# Side-chain swaps in a minibinder against a Paenibacillus protein

The target is an LpdD-like chaperone-like domain-containing protein from Paenibacillus.

Target sequence: MNPEEIELTAMPVGCDLLLVISGGVRHIGAASTAYLNGERVEVQTSAVPHHKEHTISEDICIRVAEALNRTVTVVMGIHYDDLTKEGIKEVVEIVNNKVIQYLAQQM

Starting binder: HLTPKEKYLKRLKKEYVKKAAAYSEKLAEEFKNNFDAGQEIRLAFDAALVAIRKAKNEKEVKKALKDLKKEGEEIAKKHSQ

This is the structural model for those sequences.
């Protein structure tokens, strides 16, 4: 698994935000949209069947929406064939670090 | 239009977000081979960012970073045995 292939791209949509997180065989597995409704985060997710590696899109969407107080859509397009359990953990860690770096730049 | 006090608070929040990120990244690197510790660090960082965003004054901003570092020490102690 090549961690340098994982990219986070951000696009403003007016006052709101679209993030695309991609890597490996770039095939969209999930998209989540979150926004703050008072103190609650509301989130909706569309997932392509059999793309379990993309279940973190909802978590990232909630995190970014809460941190920035904006409506956020996250599209997850990360897929790697034949990942071990440890390879999946490495992907999750790389993605989380990129989100941390992005949030630090935006806040 | 922000008052001078509000502009200062906004700048302070940006400064402390960078401090929180640097601390969290350093801690995550220390525990890079420990997935559970990494997840705990991420949750602590998330809570700190929300606390900084919601802070109404300088004291609350500084408390958010202090709380993050306190939780970070607890995570390190838990996973260093």
């Amino acid at each position: 698994m090549n961690p340098e292939e994982i990219e986070l791209t951000a696009m403003p949509v007016g006052c709101d935000l679209l993030l695309v997180i991609s890597g490996g065989v770039r095939h969209i597995g999930a998209a989540s949209t979150a926004y703050l409704n008072g103190e609650r985060v509301e989130v909706q997710t569309s997932a392509v069947p059999h793309h379990k590696e993309h279940t973190i899109s909802e978590d990232i969407c909630i995190r970014v929406a809460e941190a920035l107080n904006r409506t956020v859509t996250v599209v997850m397009g990360i897929h790697y064939d034949d990942l071990t359990k440890e390879g999946i953990k490495e992907v999750v860690e790389i993605v989380n670090n990129k989100v941390i770096q992005y949030l630090a730049q935006q806040m | 239009h922000l008052t001078p006090k509000e502009k200062y608070l906004k700048r302070l929040k940006k400064e402390y977000v960078k401090k929180a990120a640097a601390y969290s990244e350093k801690l995550a690197e220390e525990f890079k081979n420990n997935f559970d510790a990494g997840q705990e660090i991420r949750l602590a960082f998330d809570a700190a960012l929300v606390a900084i965003r919601k802070a109404k004054n300088e004291k609350e901003v500084k408390k958010a970073l202090k709380d993050l570092k306190k939780e970070g020490e607890e995570i390190a102690k838990k996973h260093s045995q």

All structures and effects described here are computational predictions, assessed at the binding interface rather than measured.

1. What happens on swapping the binder's arginine 42 to methionine, in its second helix? The swap is predicted to be neutral, so the starting binder remains the working design. Met42 still rests against the target's Arg63 and Asn96. Losing a salt bridge to target Asp59 may be offset by removing a positive charge beside Arg63.

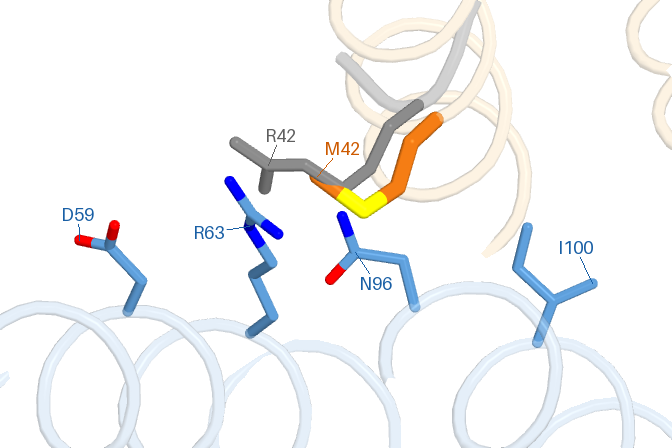
Arginine 42 to methionine, with the old side chain gray, the new one orange, and target Asp59, Arg63, Asn96 and Ile100 blue. These views use one predicted model apiece and draw its polar contacts as dashes; some don't hold up in repeat predictions, and the text doesn't count them.

2. Does changing asparagine 33 to glycine, in the binder's loop, matter? Predicted affinity increases, and Gly33 joins the working design. Asn33 has no lasting contact and Gly33 only grazes target Glu93, so contacts explain little. Glycine's backbone freedom may suit the turn.

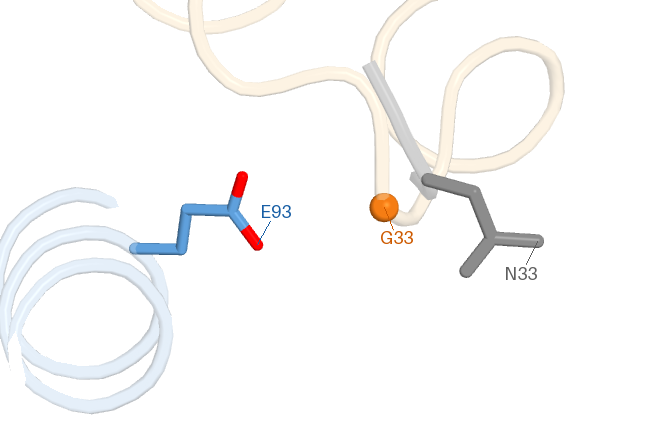
Asparagine 33 to glycine, near target Glu93.

3. What about shortening glutamate 25 to aspartate in the binder's first helix? This is computed to be unfavorable, and Glu25 stays. Glutamate brushes target Ile100 and Gln101, whereas aspartate brushes only Ile100, and binder Leu49 loses target Ala67. Since the charge is unchanged, reach or aspartate's weaker helix preference may matter.

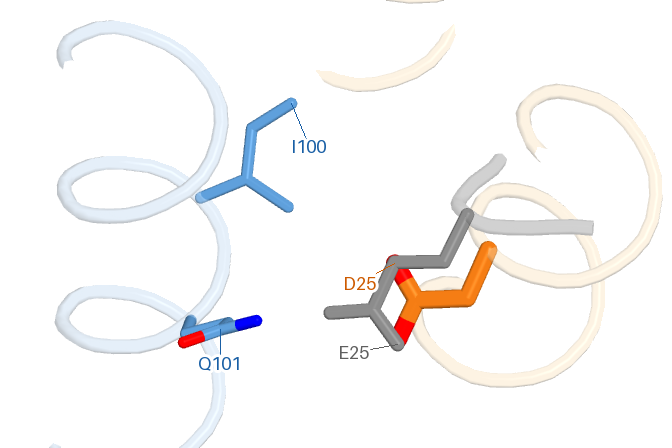
Glutamate 25 to aspartate, with target Ile100 and Gln101.

4. How does aspartate 46 to isoleucine fare in the binder's second helix? Predicted affinity is higher, and the swap is kept. Ile46 gives up a salt bridge with target Arg63 but still lies against it and also meets Ile100. Binder Arg42 leaves target Asp59 and the like charge of Arg63, touching Ile100 and hydrogen bonding to Asn97. Nonpolar contact and this rearrangement apparently outweigh the lost salt bridges.

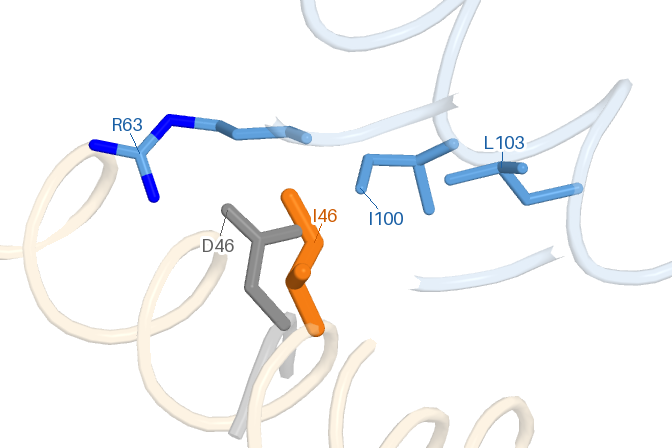
Aspartate 46 to isoleucine, with target Arg63, Ile100 and Leu103.

5. Next door, what does enlarging phenylalanine 45 to tryptophan do? Predicted affinity decreases sharply, so Phe45 remains. Both rings contact target Ile100, but binder Arg42 loses its hydrogen bond to target Asn97. The larger ring may crowd its neighbors, though the contacts hardly explain so steep a fall.

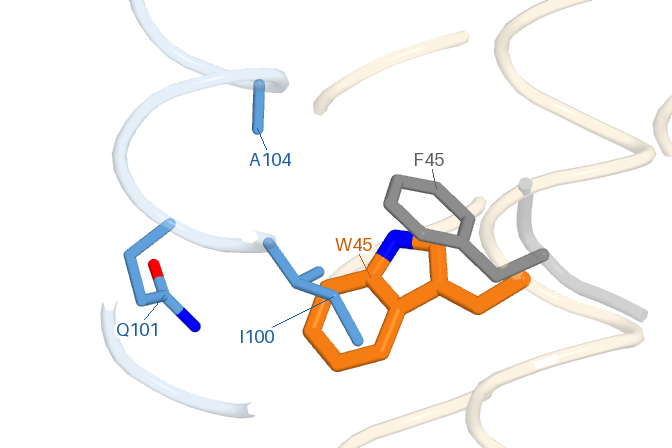
Phenylalanine 45 to tryptophan, with target Ile100, Gln101 and Ala104.

6. What follows from changing the binder's arginine 42 to valine? The mutant has far lower predicted affinity than the working design and is dropped. Val42 touches target Arg63, Asn96 and Ile100 but cannot hydrogen bond to Asn97. Given methionine's earlier neutral result, valine's short, branched shape, which suits helices poorly, may matter more than the missing charge.

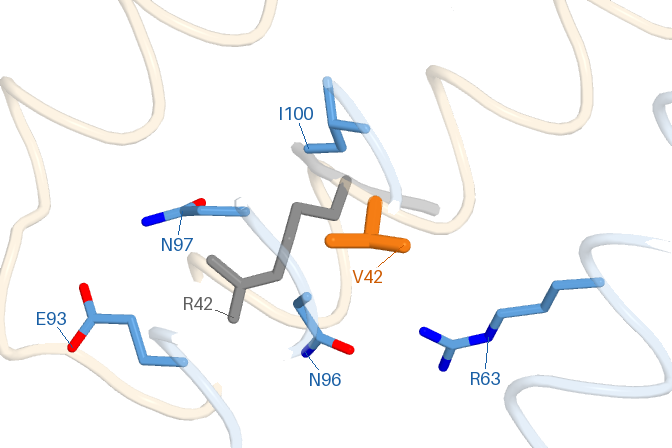
Arginine 42 to valine, with target Arg63, Asn96, Asn97 and Ile100.

7. How does the binder's first helix respond to valine 17 to leucine? The swap is predicted to be strongly deleterious. Val17, which is retained, nestles against target Ala104 and Met107, whereas the mutant cannot be placed reliably on the target. There may be no room for a longer side chain.

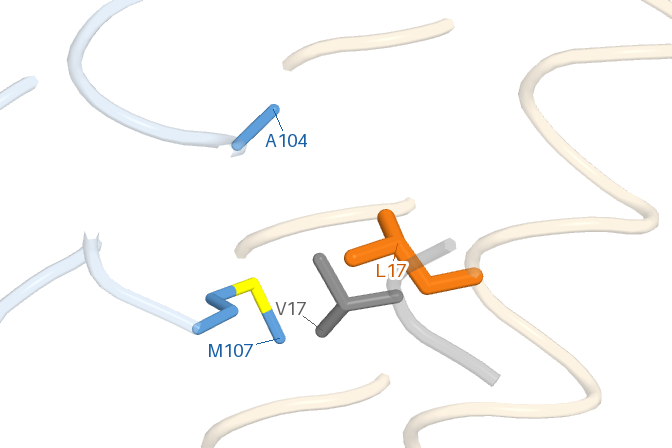
Valine 17 to leucine, with target Ala104 and Met107.

8. What comes of phenylalanine 35 to glutamine, early in the binder's second helix? Predicted affinity decreases, and Phe35 stays. The ring lies across target Lys89 and Val92, while glutamine keeps only Lys89. Hydrogen bonds to target Asn96 and Asn97 also disappear, although binder Arg42 gains a salt bridge with target Glu93. A polar amide probably covers Val92 poorly.

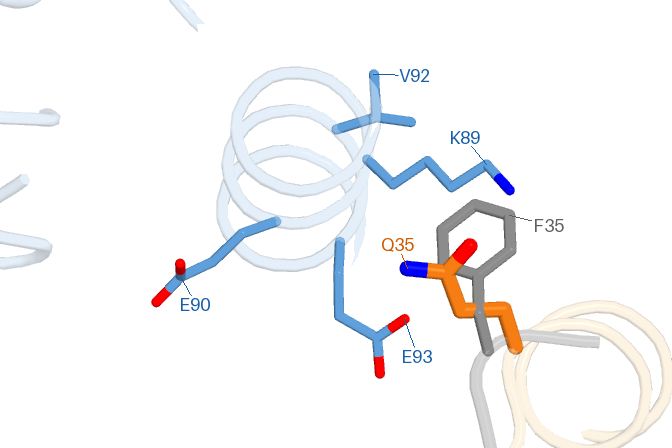
Phenylalanine 35 to glutamine, with target Lys89, Val92 and Glu93.

9. Farther along that helix, does trimming leucine 49 to valine make a difference? It is computed to be unfavorable and is not kept. Leu49 reaches target Leu103 and Met107; Val49 exchanges Leu103 for Ala67, and binder Arg42 loses target Asn97 and Ile100. Despite some contacts gained elsewhere, leucine's length seems to suit this nonpolar patch better.

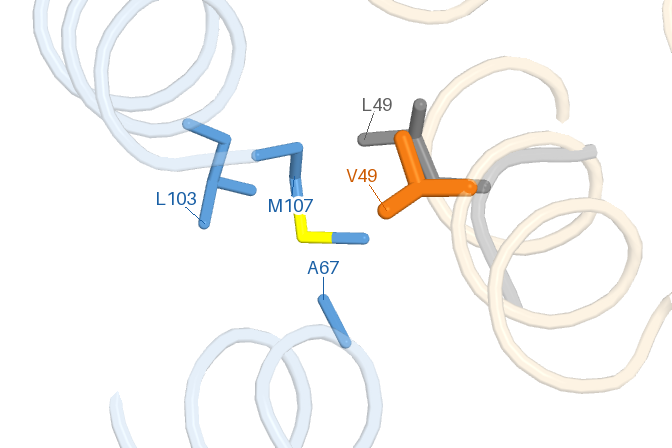
Leucine 49 to valine, with target Ala67, Leu103 and Met107.

10. What is the effect of the binder's phenylalanine 45 to glutamine? Predicted affinity is lower, leaving the working design unchanged. Gln45 still meets target Ile100, but the binder shifts, and its Arg53 loses target Asn69 and a hydrogen bond to the Glu66 backbone. Together with the tryptophan result, this suggests that phenylalanine's size and nonpolar face help seat the helix.

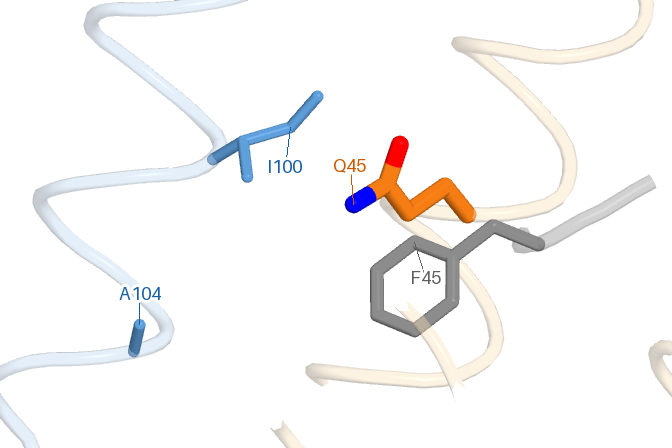
Phenylalanine 45 to glutamine, with target Ile100 and Ala104.

11. And glutamine 39 to proline, in the same helix? This swap is predicted to be deleterious, so Gln39 remains. Glutamine hydrogen bonds to target Asn96, while proline finds no steady partner, and binder Phe35 slides from target Val92 toward Glu90 and Glu93. Lacking a backbone amide hydrogen, proline may also distort the helix.

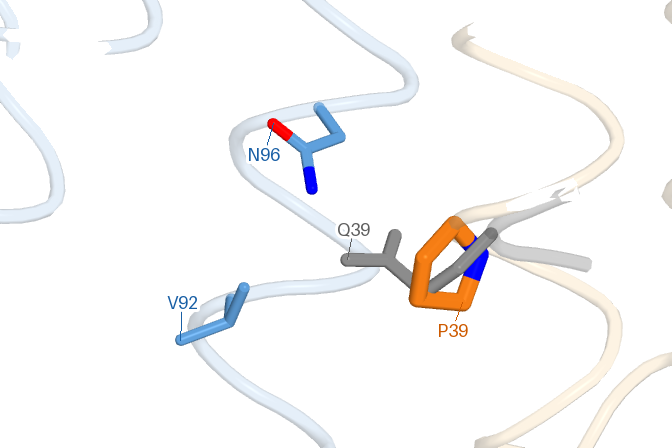
Glutamine 39 to proline, with target Val92 and Asn96.

12. Back in the binder's first helix, what does lysine 14 to tryptophan bring? Predicted affinity decreases greatly, and the swap is discarded. Lys14 only skims target Met107, and the mutant has no dependable modelled placement. A bulky, rigid ring may not fit where flexible lysine does.

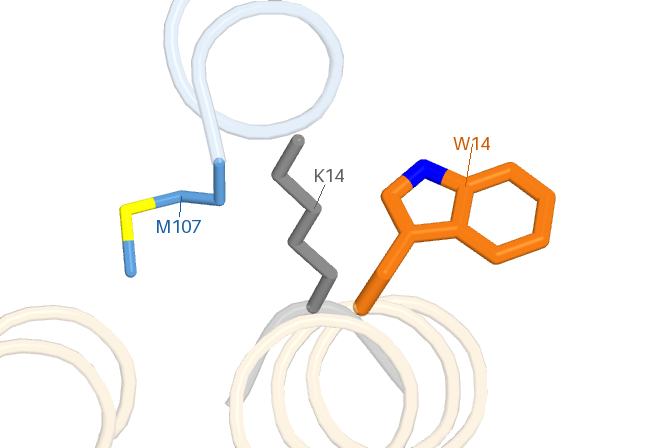
Lysine 14 to tryptophan, beside target Met107.

13. How does the binder's arginine 42 to proline compare with the working design? It is computed to be highly unfavorable and is set aside. Arg42 touches target Asn96 and Ile100 and hydrogen bonds to Asn97; the mutant's position is too uncertain to assign contacts. Proline here probably both disrupts the helix and leaves target surface uncovered.

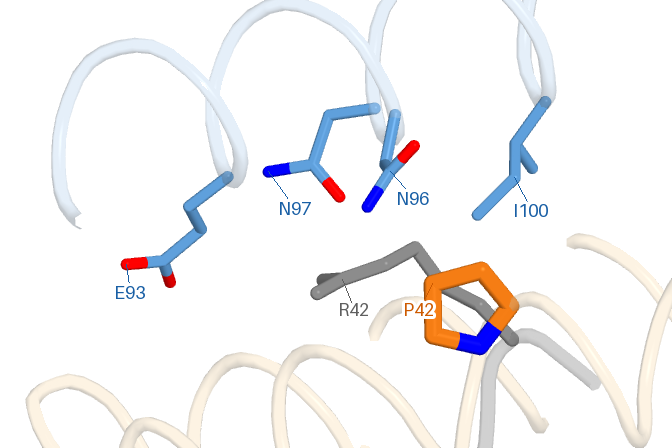
Arginine 42 to proline, with target Asn96, Asn97 and Ile100.

14. What about arginine 53 to asparagine, late in the binder's second helix? Predicted affinity is much lower, so Arg53 stays. Arginine hydrogen bonds to the backbone of target Glu66 and Ala67 and leans on Leu68 and Asn69. The mutant yields no trustworthy arrangement, plausibly because asparagine is too short to reach the carbonyls at the end of that target helix.

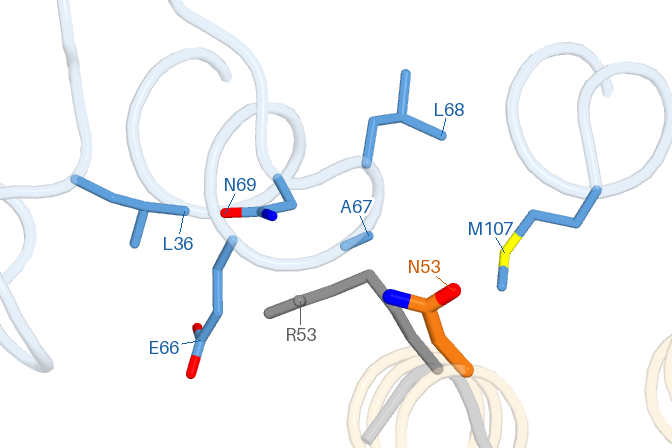
Arginine 53 to asparagine, with target Glu66, Ala67, Leu68 and Asn69.

15. What does swapping the binder's arginine 42 to phenylalanine do? Predicted affinity increases greatly, and this mutant becomes the working design. Phe42 gives up the hydrogen bond to target Asn97, keeps Asn96 and Ile100, and adds Ile60, Arg63 and Val99. Binder Glu25 also engages target Ile100 and Gln101, and binder Lys14 settles against target Met107. The ring appears to fill a largely nonpolar groove between target helices that the other side chains tried here do not.

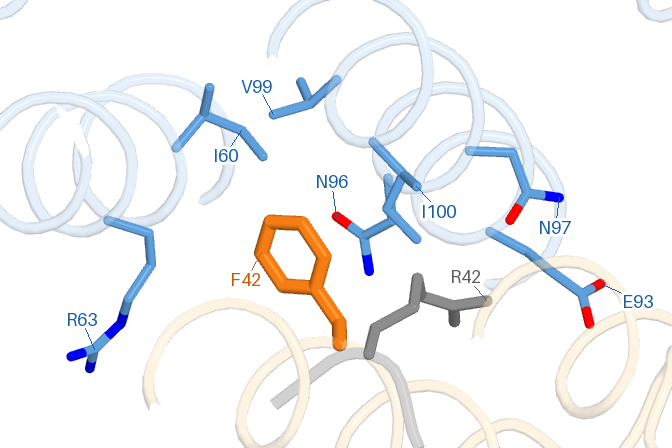
Arginine 42 to phenylalanine, with target Ile60, Arg63, Asn96, Val99 and Ile100.

16. Does lysine 32 to arginine, in the binder's loop, change anything? The swap is predicted to be neutral and is not carried forward. Lys32 has only a faint contact with target Glu93, and Arg32 holds none consistently, so this side chain probably contributes little.

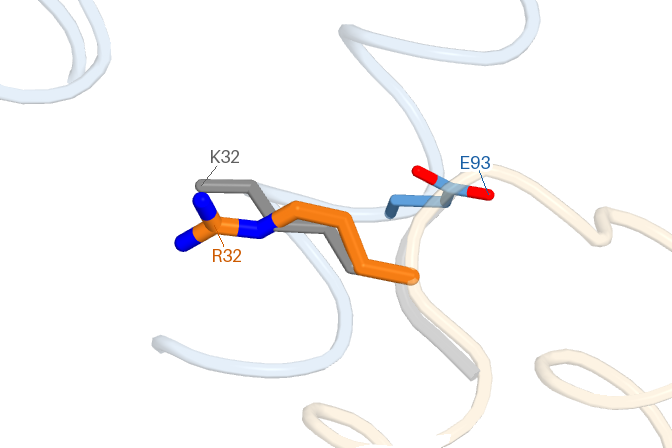
Lysine 32 to arginine, near target Glu93.

The best design overall is mutant 15, which combines asparagine 33 to glycine, aspartate 46 to isoleucine and arginine 42 to phenylalanine. Its predicted affinity is far higher than the starting binder's, and its interface is modelled with confidence.

Final binder: HLTPKEKYLKRLKKEYVKKAAAYSEKLAEEFKGNFDAGQEIFLAFIAALVAIRKAKNEKEVKKALKDLKKEGEEIAKKHSQ

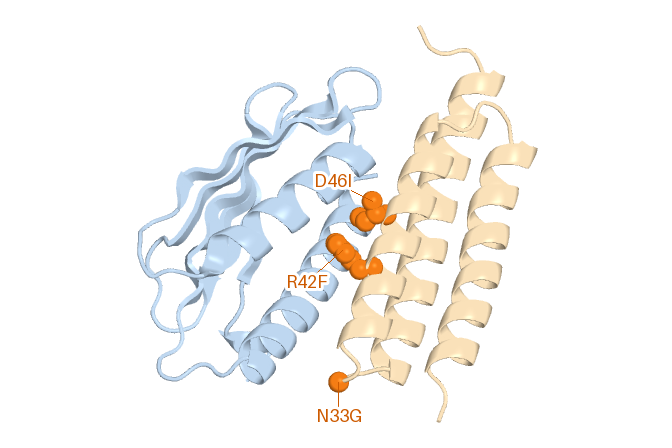
The final complex, with the target pale blue, the binder pale orange, and side chains that differ from the start as orange spheres.

Against this target, the predictions favor a nonpolar stripe along the binder's second helix. Phe42 sits among target Ile60, Val99 and Ile100, and Ile46 is preferred to aspartate even beside target Arg63. Binder Phe35 covers target Val92, while binder Phe45 and Leu49 extend across target Ile100, Leu103 and Met107.

Around that stripe, they favor polar binder side chains with enough reach: Gln39 for target Asn96, Glu25 for target Gln101, and especially Arg53 for the target backbone at Glu66 and Ala67. Glycine is preferred at loop position 33. The predictions argue against extra bulk at binder positions 14, 17 and 45, valine at 42 or 49, glutamine in place of the rings at 35 and 45, and proline within the second helix.